# Editing a nanobody against a Panacea domain protein

The target was an antitoxin SocA-like Panacea domain-containing protein from Cyanophyceae.

Target sequence: MSDLKSIIKYIVSRYPKKTKLSKIRLIKIIYLADWRSAIVRGKQITSIKWKFGDCGLEPDVNIELPEKKDFGFLVEHLSLSQEDKEVLDHAMKTSAEKNWAEFVSIVYSTYPILNQNSSEAKEFDLIQLANLYKDMKNEQMQRDKTLFDTDFGIRLE

Starting nanobody, numbered sequentially along the chain: QVQLVESGGGLVQPGGRLRLSCAASGFELGKANMQWYRQSPGTERELVAAIFAKGGFIDYGDSVKGRFTISRDNAKTTVYLEMNSLKPEDTATYYCSAIYNFRRYWGRGTQVTVSS

Computed backbone of the complex, before any changes:
């Protein structure tokens, strides 16, 4: 499990459209990385407890964006595994290739958010949800192999 | 079987108004993320508006904010796009889209043409 500060430094140093990187976009990038890691690796890269409540997607920690003038100069040895970097790179690419409305649509169409009951918001068990999602997608693929190309922020291939 | 059928397109003058409808069948509308996309010839489809199953959150593309309104009527199983202050740049084929049970479905589209 990687240190959150190292993850933030990695994102701000490598995000291709640095002037477009906002606090709200940063939070969603980190969420997508956690969700992809849950799918492909069976674990989150952070210890964040995610939920979806009245104000939308909510981490249980305060996430701050470093000053934008410093984005290009944040250079450190970061203790991130290659596997952590891969899910972060995938999440950053997804964010950078989409306008804001499309990026929000991808995030809000992920299984944890879209599958949540109408009752009061609770913390996501991303590992359990990833297993349920994979089971559901496998069942869909067995029934209709021509509809495999859905893009809810995660591609297993 | 999921079906999405758009209607309400047509020719309108700049500054005009149109209301698009997307009749949905074969799924529970309130459990789907619903979107309107548009595509002009030679371009990629772009997201115009989205209404989400969870929380009723709504979002718009930057070029249509303040002019377009998405809404949903679960009893009529229909999604609407109210388009006001139309511009020539809004000329496109408009598509209804649904994300339901983690699959994306598309309607056939309806043409909107804005010209003086």
């Amino acid at each position: 499990m990687s240190d959150l500060k190292s993850i933030i430094k990695y994102i701000v140093s490598r995000y291709p459209k640095k002037t477009k990187l906002s606090k709200i976009r940063l939070i969603k990038i980190i969420y997508l990385a956690d969700w992809r890691s849950a799918i492909v690796r069976g674990k989150q890269i952070t210890s964040i407890k995610w939920k979806f409540g009245d104000c939308g997607l909510e981490p249980d920690v305060n996430i701050e964006l470093p000053e934008k003038k410093d984005f290009g100069f944040l250079v450190e040895h970061l203790s991130l595994s290659q596997e952590d970097k891969e899910v972060l790179d995938h999440a950053m690419k997804t964010s950078a290739e989409k306008n804001w409305a499309e990026f929000v649509s991808i995030v809000y169409s992920t299984y944890p958010i879209l599958n949540q009951n109408s009752s009061e918001a609770k913390e996501f068990d991303l590992i359990q949800l990833a297993n349920l999602y994979k089971d559901m997608k496998n069942e869909q693929m067995q029934r209709d192999k021509t509809l495999f190309d859905t893009d809810f922020g995660i591609r297993l291939e | 079987q999921v079906q999405l059928v758009e209607s309400g397109g047509g020719l309108v003058q700049p500054g005009g108004r149109l209301r698009l409808s997307c009749a949905a069948s074969g799924f529970e509308l309130g459990k789907a993320n619903m979107q309107w996309y548009r595509q002009s010839p030679g371009t990629e489809r772009e997201l115009v508006a989205a209404i989400f199953a969870k929380g009723g959150f709504i979002d718009y593309g930057d070029s249509v904010k303040g002019r377009f309104t998405i809404s949903r009527d679960n009893a009529k199983t229909t999604v609407y796009l109210e388009m006001n202050s139309l511009k020539p740049e809004d000329t496109a084929t408009y598509y209804c889209s649904a994300i339901y049970n983690f699959r994306r479905y598309w309607g056939r589209g309806t043409q909107v043409t804005v010209s003086s």

All structures and binding outcomes here were predicted, not measured.

## 1. N101G and F102H

The first variant changed two neighbours in the binder's CDR3 loop. Neither had assignable contacts, because the starting design could not be placed reliably on the target. The pair was predicted to lower affinity. The variant had no dependable placement either, so contacts could not explain the decline.

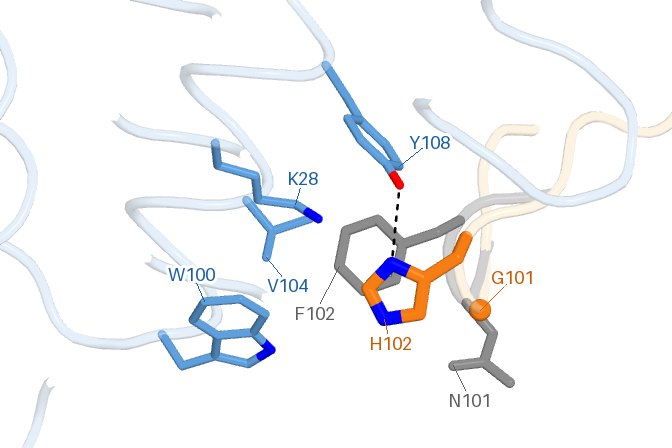
N101G and F102H, with the old binder laid onto the new pose, old side chains in gray, new ones in orange, and target K28, W100, V104 and Y108 in blue. Only one of the repeated predictions is pictured each time, with dashes for its possible hydrogen bonds; the text follows the consensus of the predictions, so the two can differ.

## 2. R104Q

Binder R104, another CDR3 residue without defined partners, became glutamine. The mutant was expected to bind far more tightly than the starting design. A credible complex emerged, with Q104 resting against target T150. A shorter, neutral side chain may have fitted there more easily than charged arginine. R104Q was carried forward.

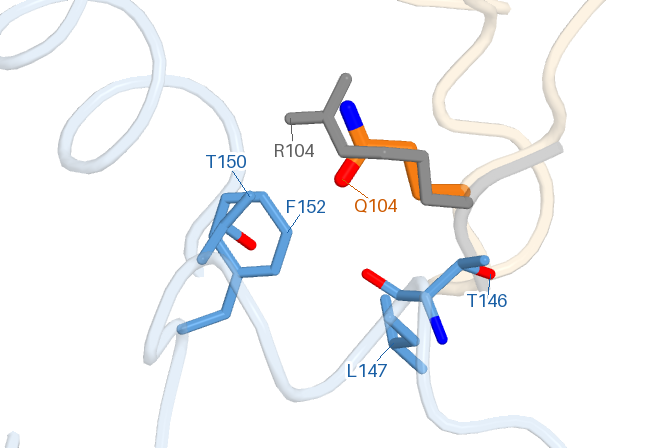
R104Q beside target T146, L147, T150 and F152.

## 3. I99G

Binder I99 in CDR3, which lay against target S109 and F152, became glycine. Predicted affinity worsened sharply relative to the best design so far. The binder lost its defined position, perhaps because glycine removed packing surface and loosened the loop.

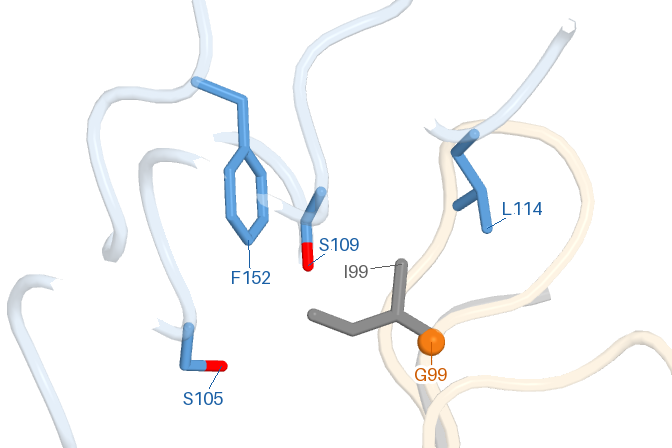
I99G laid onto the earlier design's pose, with target S105, S109, L114 and F152.

## 4. K54S, F102E and R103K

Binder K54 in CDR2 had touched target F52, I113 and Q116, hydrogen bonding to the Q116 backbone. Binder F102 had met target Y111, L114, N115 and M136, while binder R103 met target L147. The variant was predicted to be strongly affinity-lowering. No reliable complex remained. Placing a carboxylate on a mostly nonpolar patch was one plausible cost, though any of the edits could have contributed.

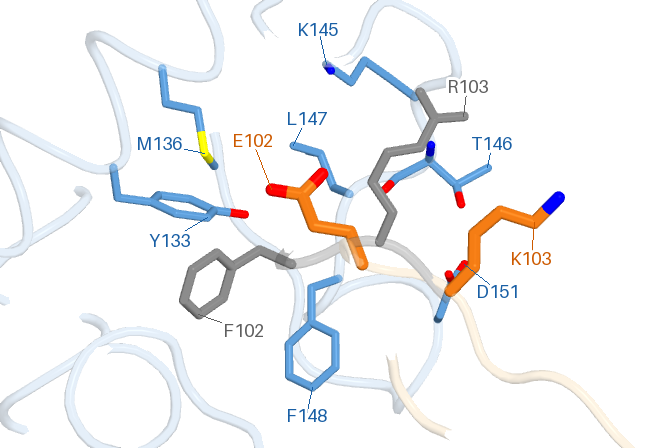
F102E and R103K near target Y133, M136, L147 and F148.

## 5. F57V and R103K

Binder F57 in CDR2 had covered target F52, C55, G56 and Y108, and binder R103 had leaned on target L147. The mutant was expected to bind much more weakly than the best design so far. Its placement became uncertain. Valine probably could not span the surface that the ring covered, but R103K was not tested alone.

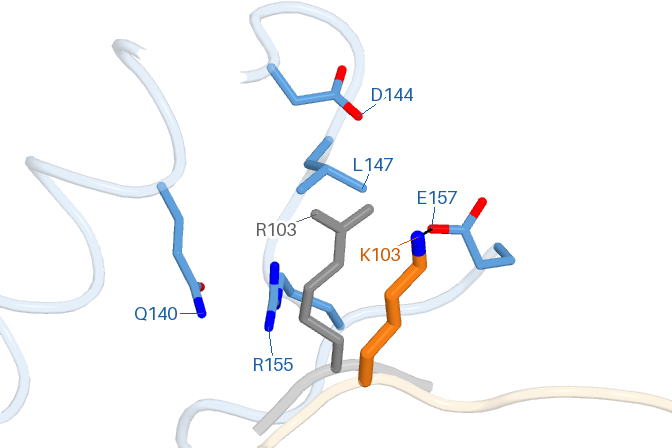
R103K with target Q140, D144, L147 and R155.

## 6. I99L and F102V

Both edits kept hydrophobic side chains, at binder I99 against target S109 and F152, and at binder F102 on the patch around target Y111 and M136. Computed affinity fell steeply. The variant found no convincing pose, suggesting that shape mattered as well as hydrophobicity at one or both positions.

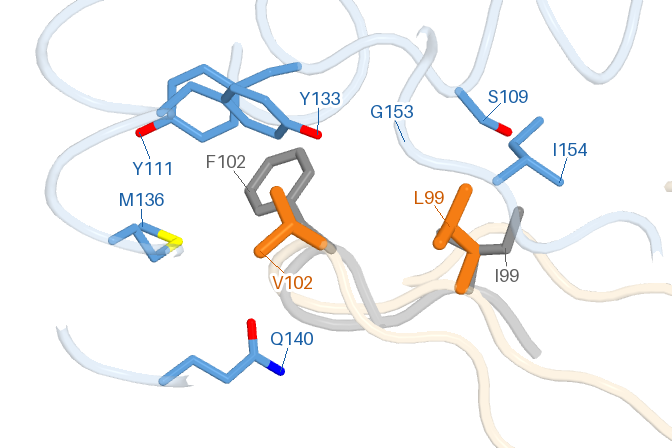
I99L and F102V among target S109, Y111, Y133 and M136.

## 7. N33V and N101F

Binder N33 in CDR1 had hydrogen bonded to target S109 and the backbone of target Y108. Binder N101 had bonded through its own backbone to target Q140. The pair was predicted to reduce affinity greatly. The complex was no longer well defined. Valine's side chain cannot form hydrogen bonds, a likely cost, although the added ring could also have interfered.

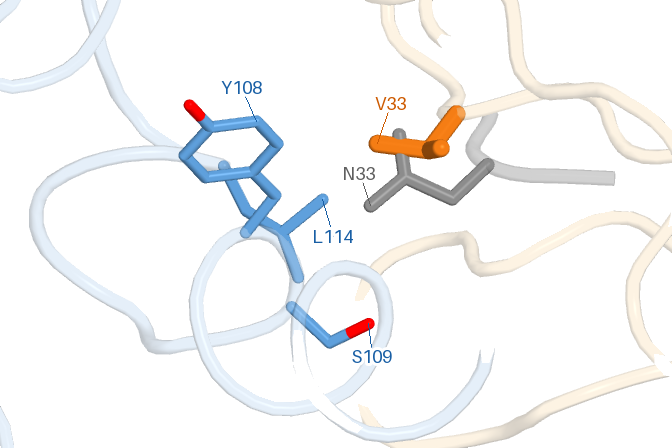
N33V facing target Y108, S109 and L114.

## 8. D59M and F102L

Binder D59 in CDR2 had hydrogen bonded to target W100 and touched target A101. Binder F102 had rested on target Y111, L114, N115 and M136. The mutant was expected to bind more tightly than the best design so far.

Binder M59 lay along target W100, A101 and V104, and binder L102 reached target Y111, Y133, M136, Q140 and F152. Binder I99 lost touch with target F152. Methionine plausibly suited the nonpolar helix surface better than aspartate, and leucine may have fitted more comfortably than a rigid ring. Their contributions could not be separated, and both were kept.

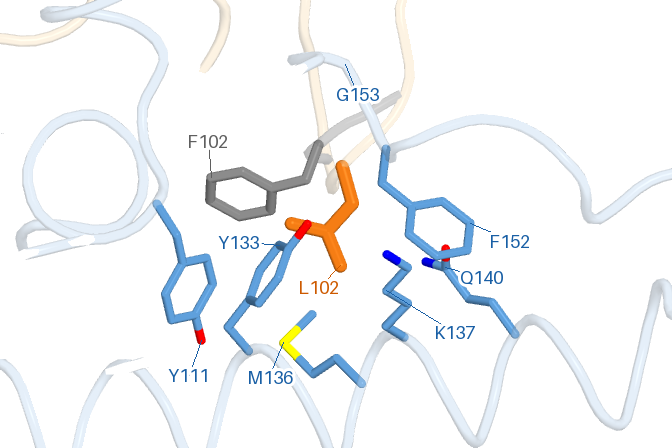
F102L with target Y111, Y133, M136, Q140 and F152.

## 9. I99R

Binder I99, now touching only target S109, became arginine. Predicted affinity worsened. Arginine kept that contact and hydrogen bonded to the backbone of target S105, while binder R103 gained contact with target Q140. These gains did not explain the result. Partly burying a charge may have cost more than the new bond repaid.

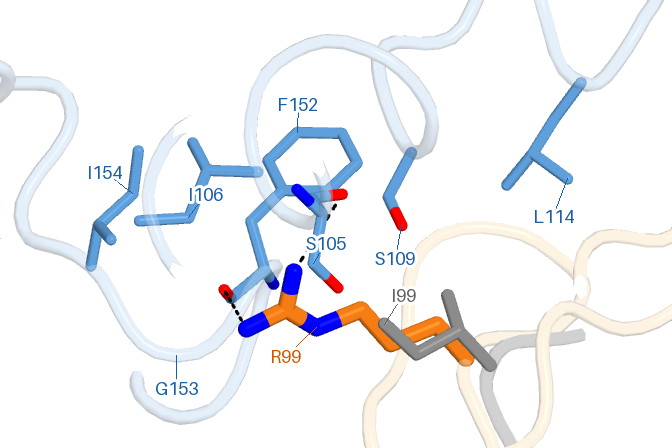
I99R near target S105, I106, S109 and F152.

## 10. A32M

Binder A32 in CDR1, which only grazed target L114, became methionine. The edit was modelled as strongly affinity-lowering. The binder could no longer be placed with confidence. The longer side chain may have crowded its own loop, disturbing neighbouring binder N33.

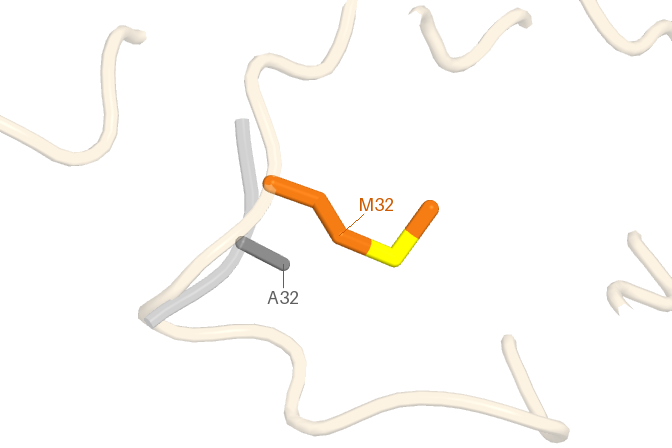
A32M, with no target residue close enough to be drawn.

## 11. F52V, N101I and R103Y

The binder's F52 in CDR2 had contacted target V104, S105 and Y108. Binder N101 had made a backbone hydrogen bond to target Q140, and binder R103 a salt bridge with target D144. The mutant was expected to bind more strongly than the best design so far.

Binder V52 retained only target Y108, while binder M59 gained target S105. Binder I101 brushed target Y111 and L114, and binder Y103 settled against target Q140, L147 and F148. Aromatic packing may have compensated for the salt bridge, but no single edit could be credited. All three were carried forward.

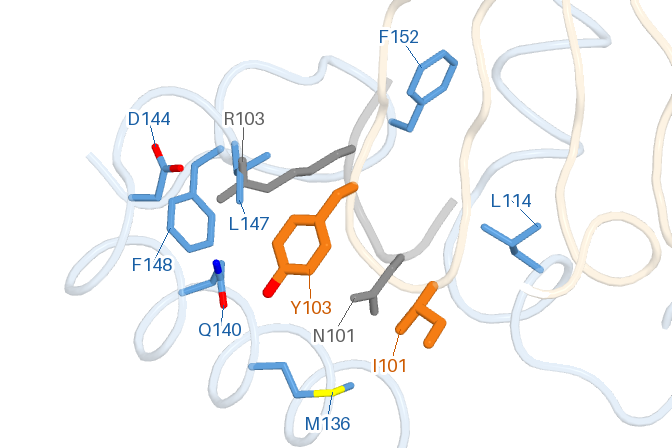
N101I and R103Y with target L114, Q140, D144, L147 and F148.

## 12. N33V and F57I

Binder N33 had hydrogen bonded to target Y108 and S109 and touched target L114. Binder F57 had spanned target F52, C55, G56 and Y108. Computed affinity declined.

Binder V33 merely touched target S109, and binder I57 reached only target F52 and Y108. The lost bonds and loop coverage probably outweighed a new hydrogen bond from binder Q35 to target S105 and a new contact between binder I101 and target M136.

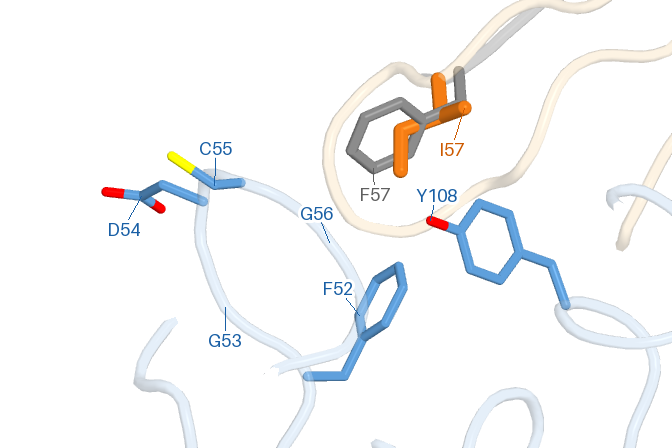
F57I beside target F52, C55, G56 and Y108.

## 13. N33F

Here binder N33 alone changed, replacing the amide bonded to target Y108 and S109 with a ring. The edit was predicted to weaken binding greatly.

Binder F33 pressed against target S105 and S109 without those bonds, and the pose shifted. Binder L47, K54 and F57 lost target E102, F52 and C55, respectively, while binder V52 gained target F52 and binder I101 gained target M136. Together with the valine variants, this suggested that asparagine's hydrogen bonds helped position the binder.

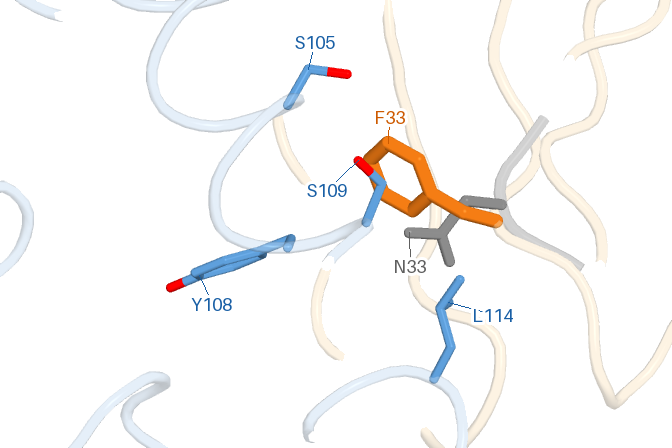
N33F against target S105, Y108, S109 and L114.

## 14. K54V and Y100T

Binder K54 had rested on target F52 and Q116, while binder Y100 in CDR3 had skimmed target L114. The mutant was expected to bind more tightly than the best design so far.

Both new residues kept the same partners. Elsewhere, binder Q35 gained a hydrogen bond to target S105, and binder I101 settled onto target Y111 and M136. One or both smaller side chains may have let the binder seat more closely. Both edits were kept.

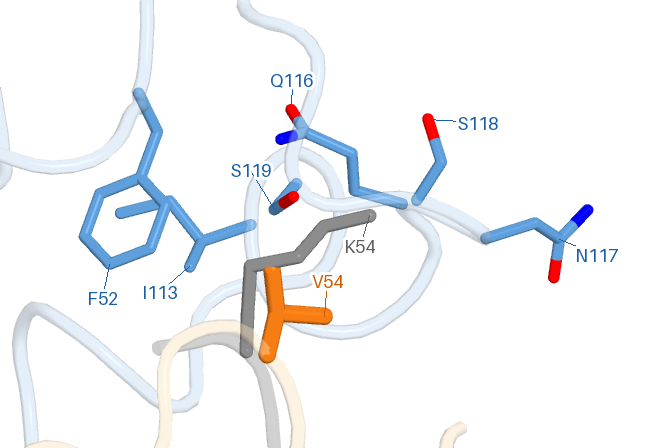
K54V near target F52, I113 and Q116.

## 15. V52G and L102F

Binder V52 had touched target Y108, and binder L102 had met target M136, K137 and Q140. Predicted affinity dropped sharply.

Binder G52 made no lasting contact, and binder F102 lost target Q140. Binder V54 and F57 both came away from target F52, and V54 also left target Q116. Glycine may have unsettled CDR2, although the restored ring could have shared the blame.

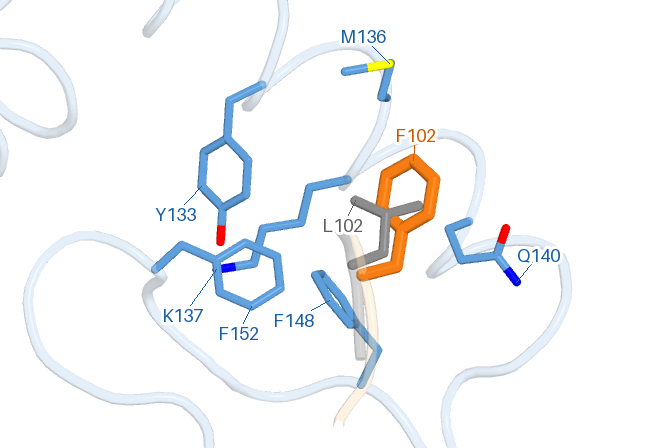
L102F with target Y133, M136, K137 and Q140.

## 16. M59Q

Binder M59, lying across target A101, V104 and S105, became glutamine. The edit was predicted to leave affinity about the same. Glutamine kept target A101 and V104, while binder F57 gained target D54 and binder I101 gained target Y133. A neutral side chain of similar length apparently sufficed. With no clear advantage to the edit, methionine stayed.

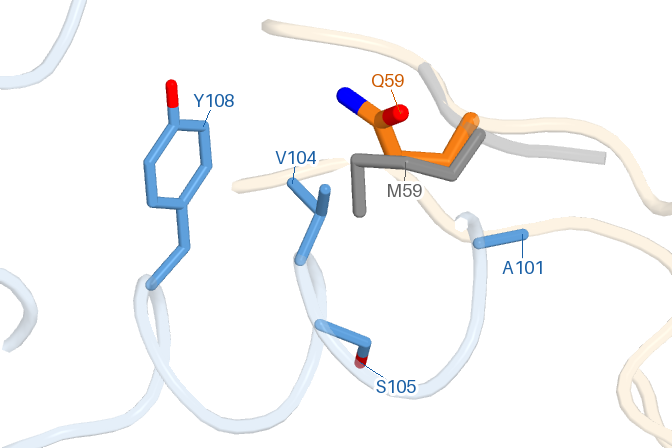
M59Q along target A101, V104, S105 and Y108.

## 17. M59D and I101Q

Binder M59 had contacted target A101, V104 and S105, and binder I101 had contacted target Y111 and M136. The mutant was expected to bind far more weakly than the best design so far.

Binder D59 reached only target A101. Binder Q101 kept target Y111 and hydrogen bonded to target N115 but lost target M136, and binder Q35 lost its bond to target S105. Reduced nonpolar packing at either position, or aspartate's charge, was the likely cost.

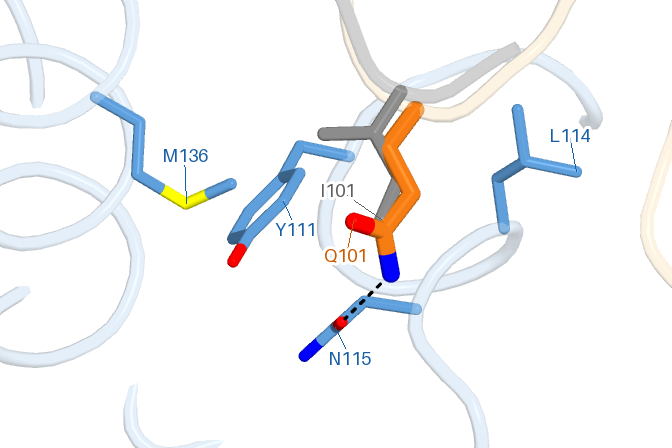
I101Q beside target Y111, L114, N115 and M136.

## What the predictions favored

The best design overall was variant 14, carrying F52V, K54V, D59M, Y100T, N101I, F102L, R103Y and R104Q. Its interface was modelled with confidence, and it was predicted to bind far better than the start.

Final sequence: QVQLVESGGGLVQPGGRLRLSCAASGFELGKANMQWYRQSPGTERELVAAIVAVGGFIMYGDSVKGRFTISRDNAKTTVYLEMNSLKPEDTATYYCSAITILYQYWGRGTQVTVSS

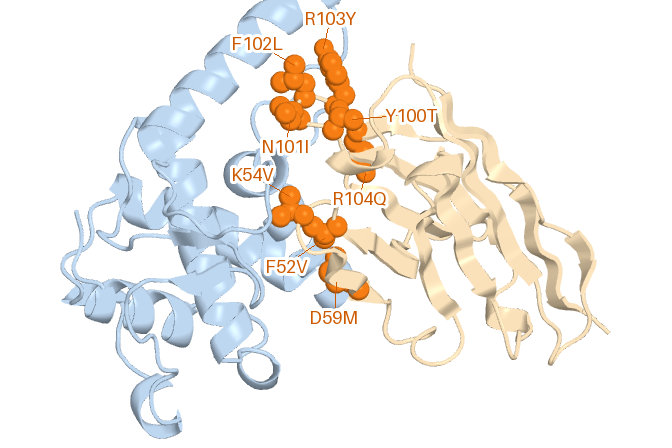
The final complex, with the target pale blue, the binder pale orange and side chains that differ from the start as orange spheres.

At the centre of the site, the predictions favored a small hydrogen-bonding residue, binder N33, against target Y108 and S109, with isoleucine at binder position 99 also meeting target S109. Binder Q35 and framework Y37 added hydrogen bonds to target S105 and E102, respectively, and binder L47 covered target A101 and E102.

In CDR2, they favored valines at binder positions 52 and 54, an aromatic ring at 57 bridging target F52 and Y108, and a long, neutral side chain at 59 over target A101 and V104. In CDR3, they favored aliphatic I101 and L102 around target M136, followed by uncharged Y103 and Q104, which in the final model hydrogen bonded to target D144 and R155, respectively. Many of these preferences rested on combined edits and remained tentative.

Single edits argued against methionine at binder position 32, a ring at 33, and glycine or arginine at 99. Combined edits cautioned, less directly, against glycine at binder position 52, smaller side chains at 57, and acidic residues at 59 or 102.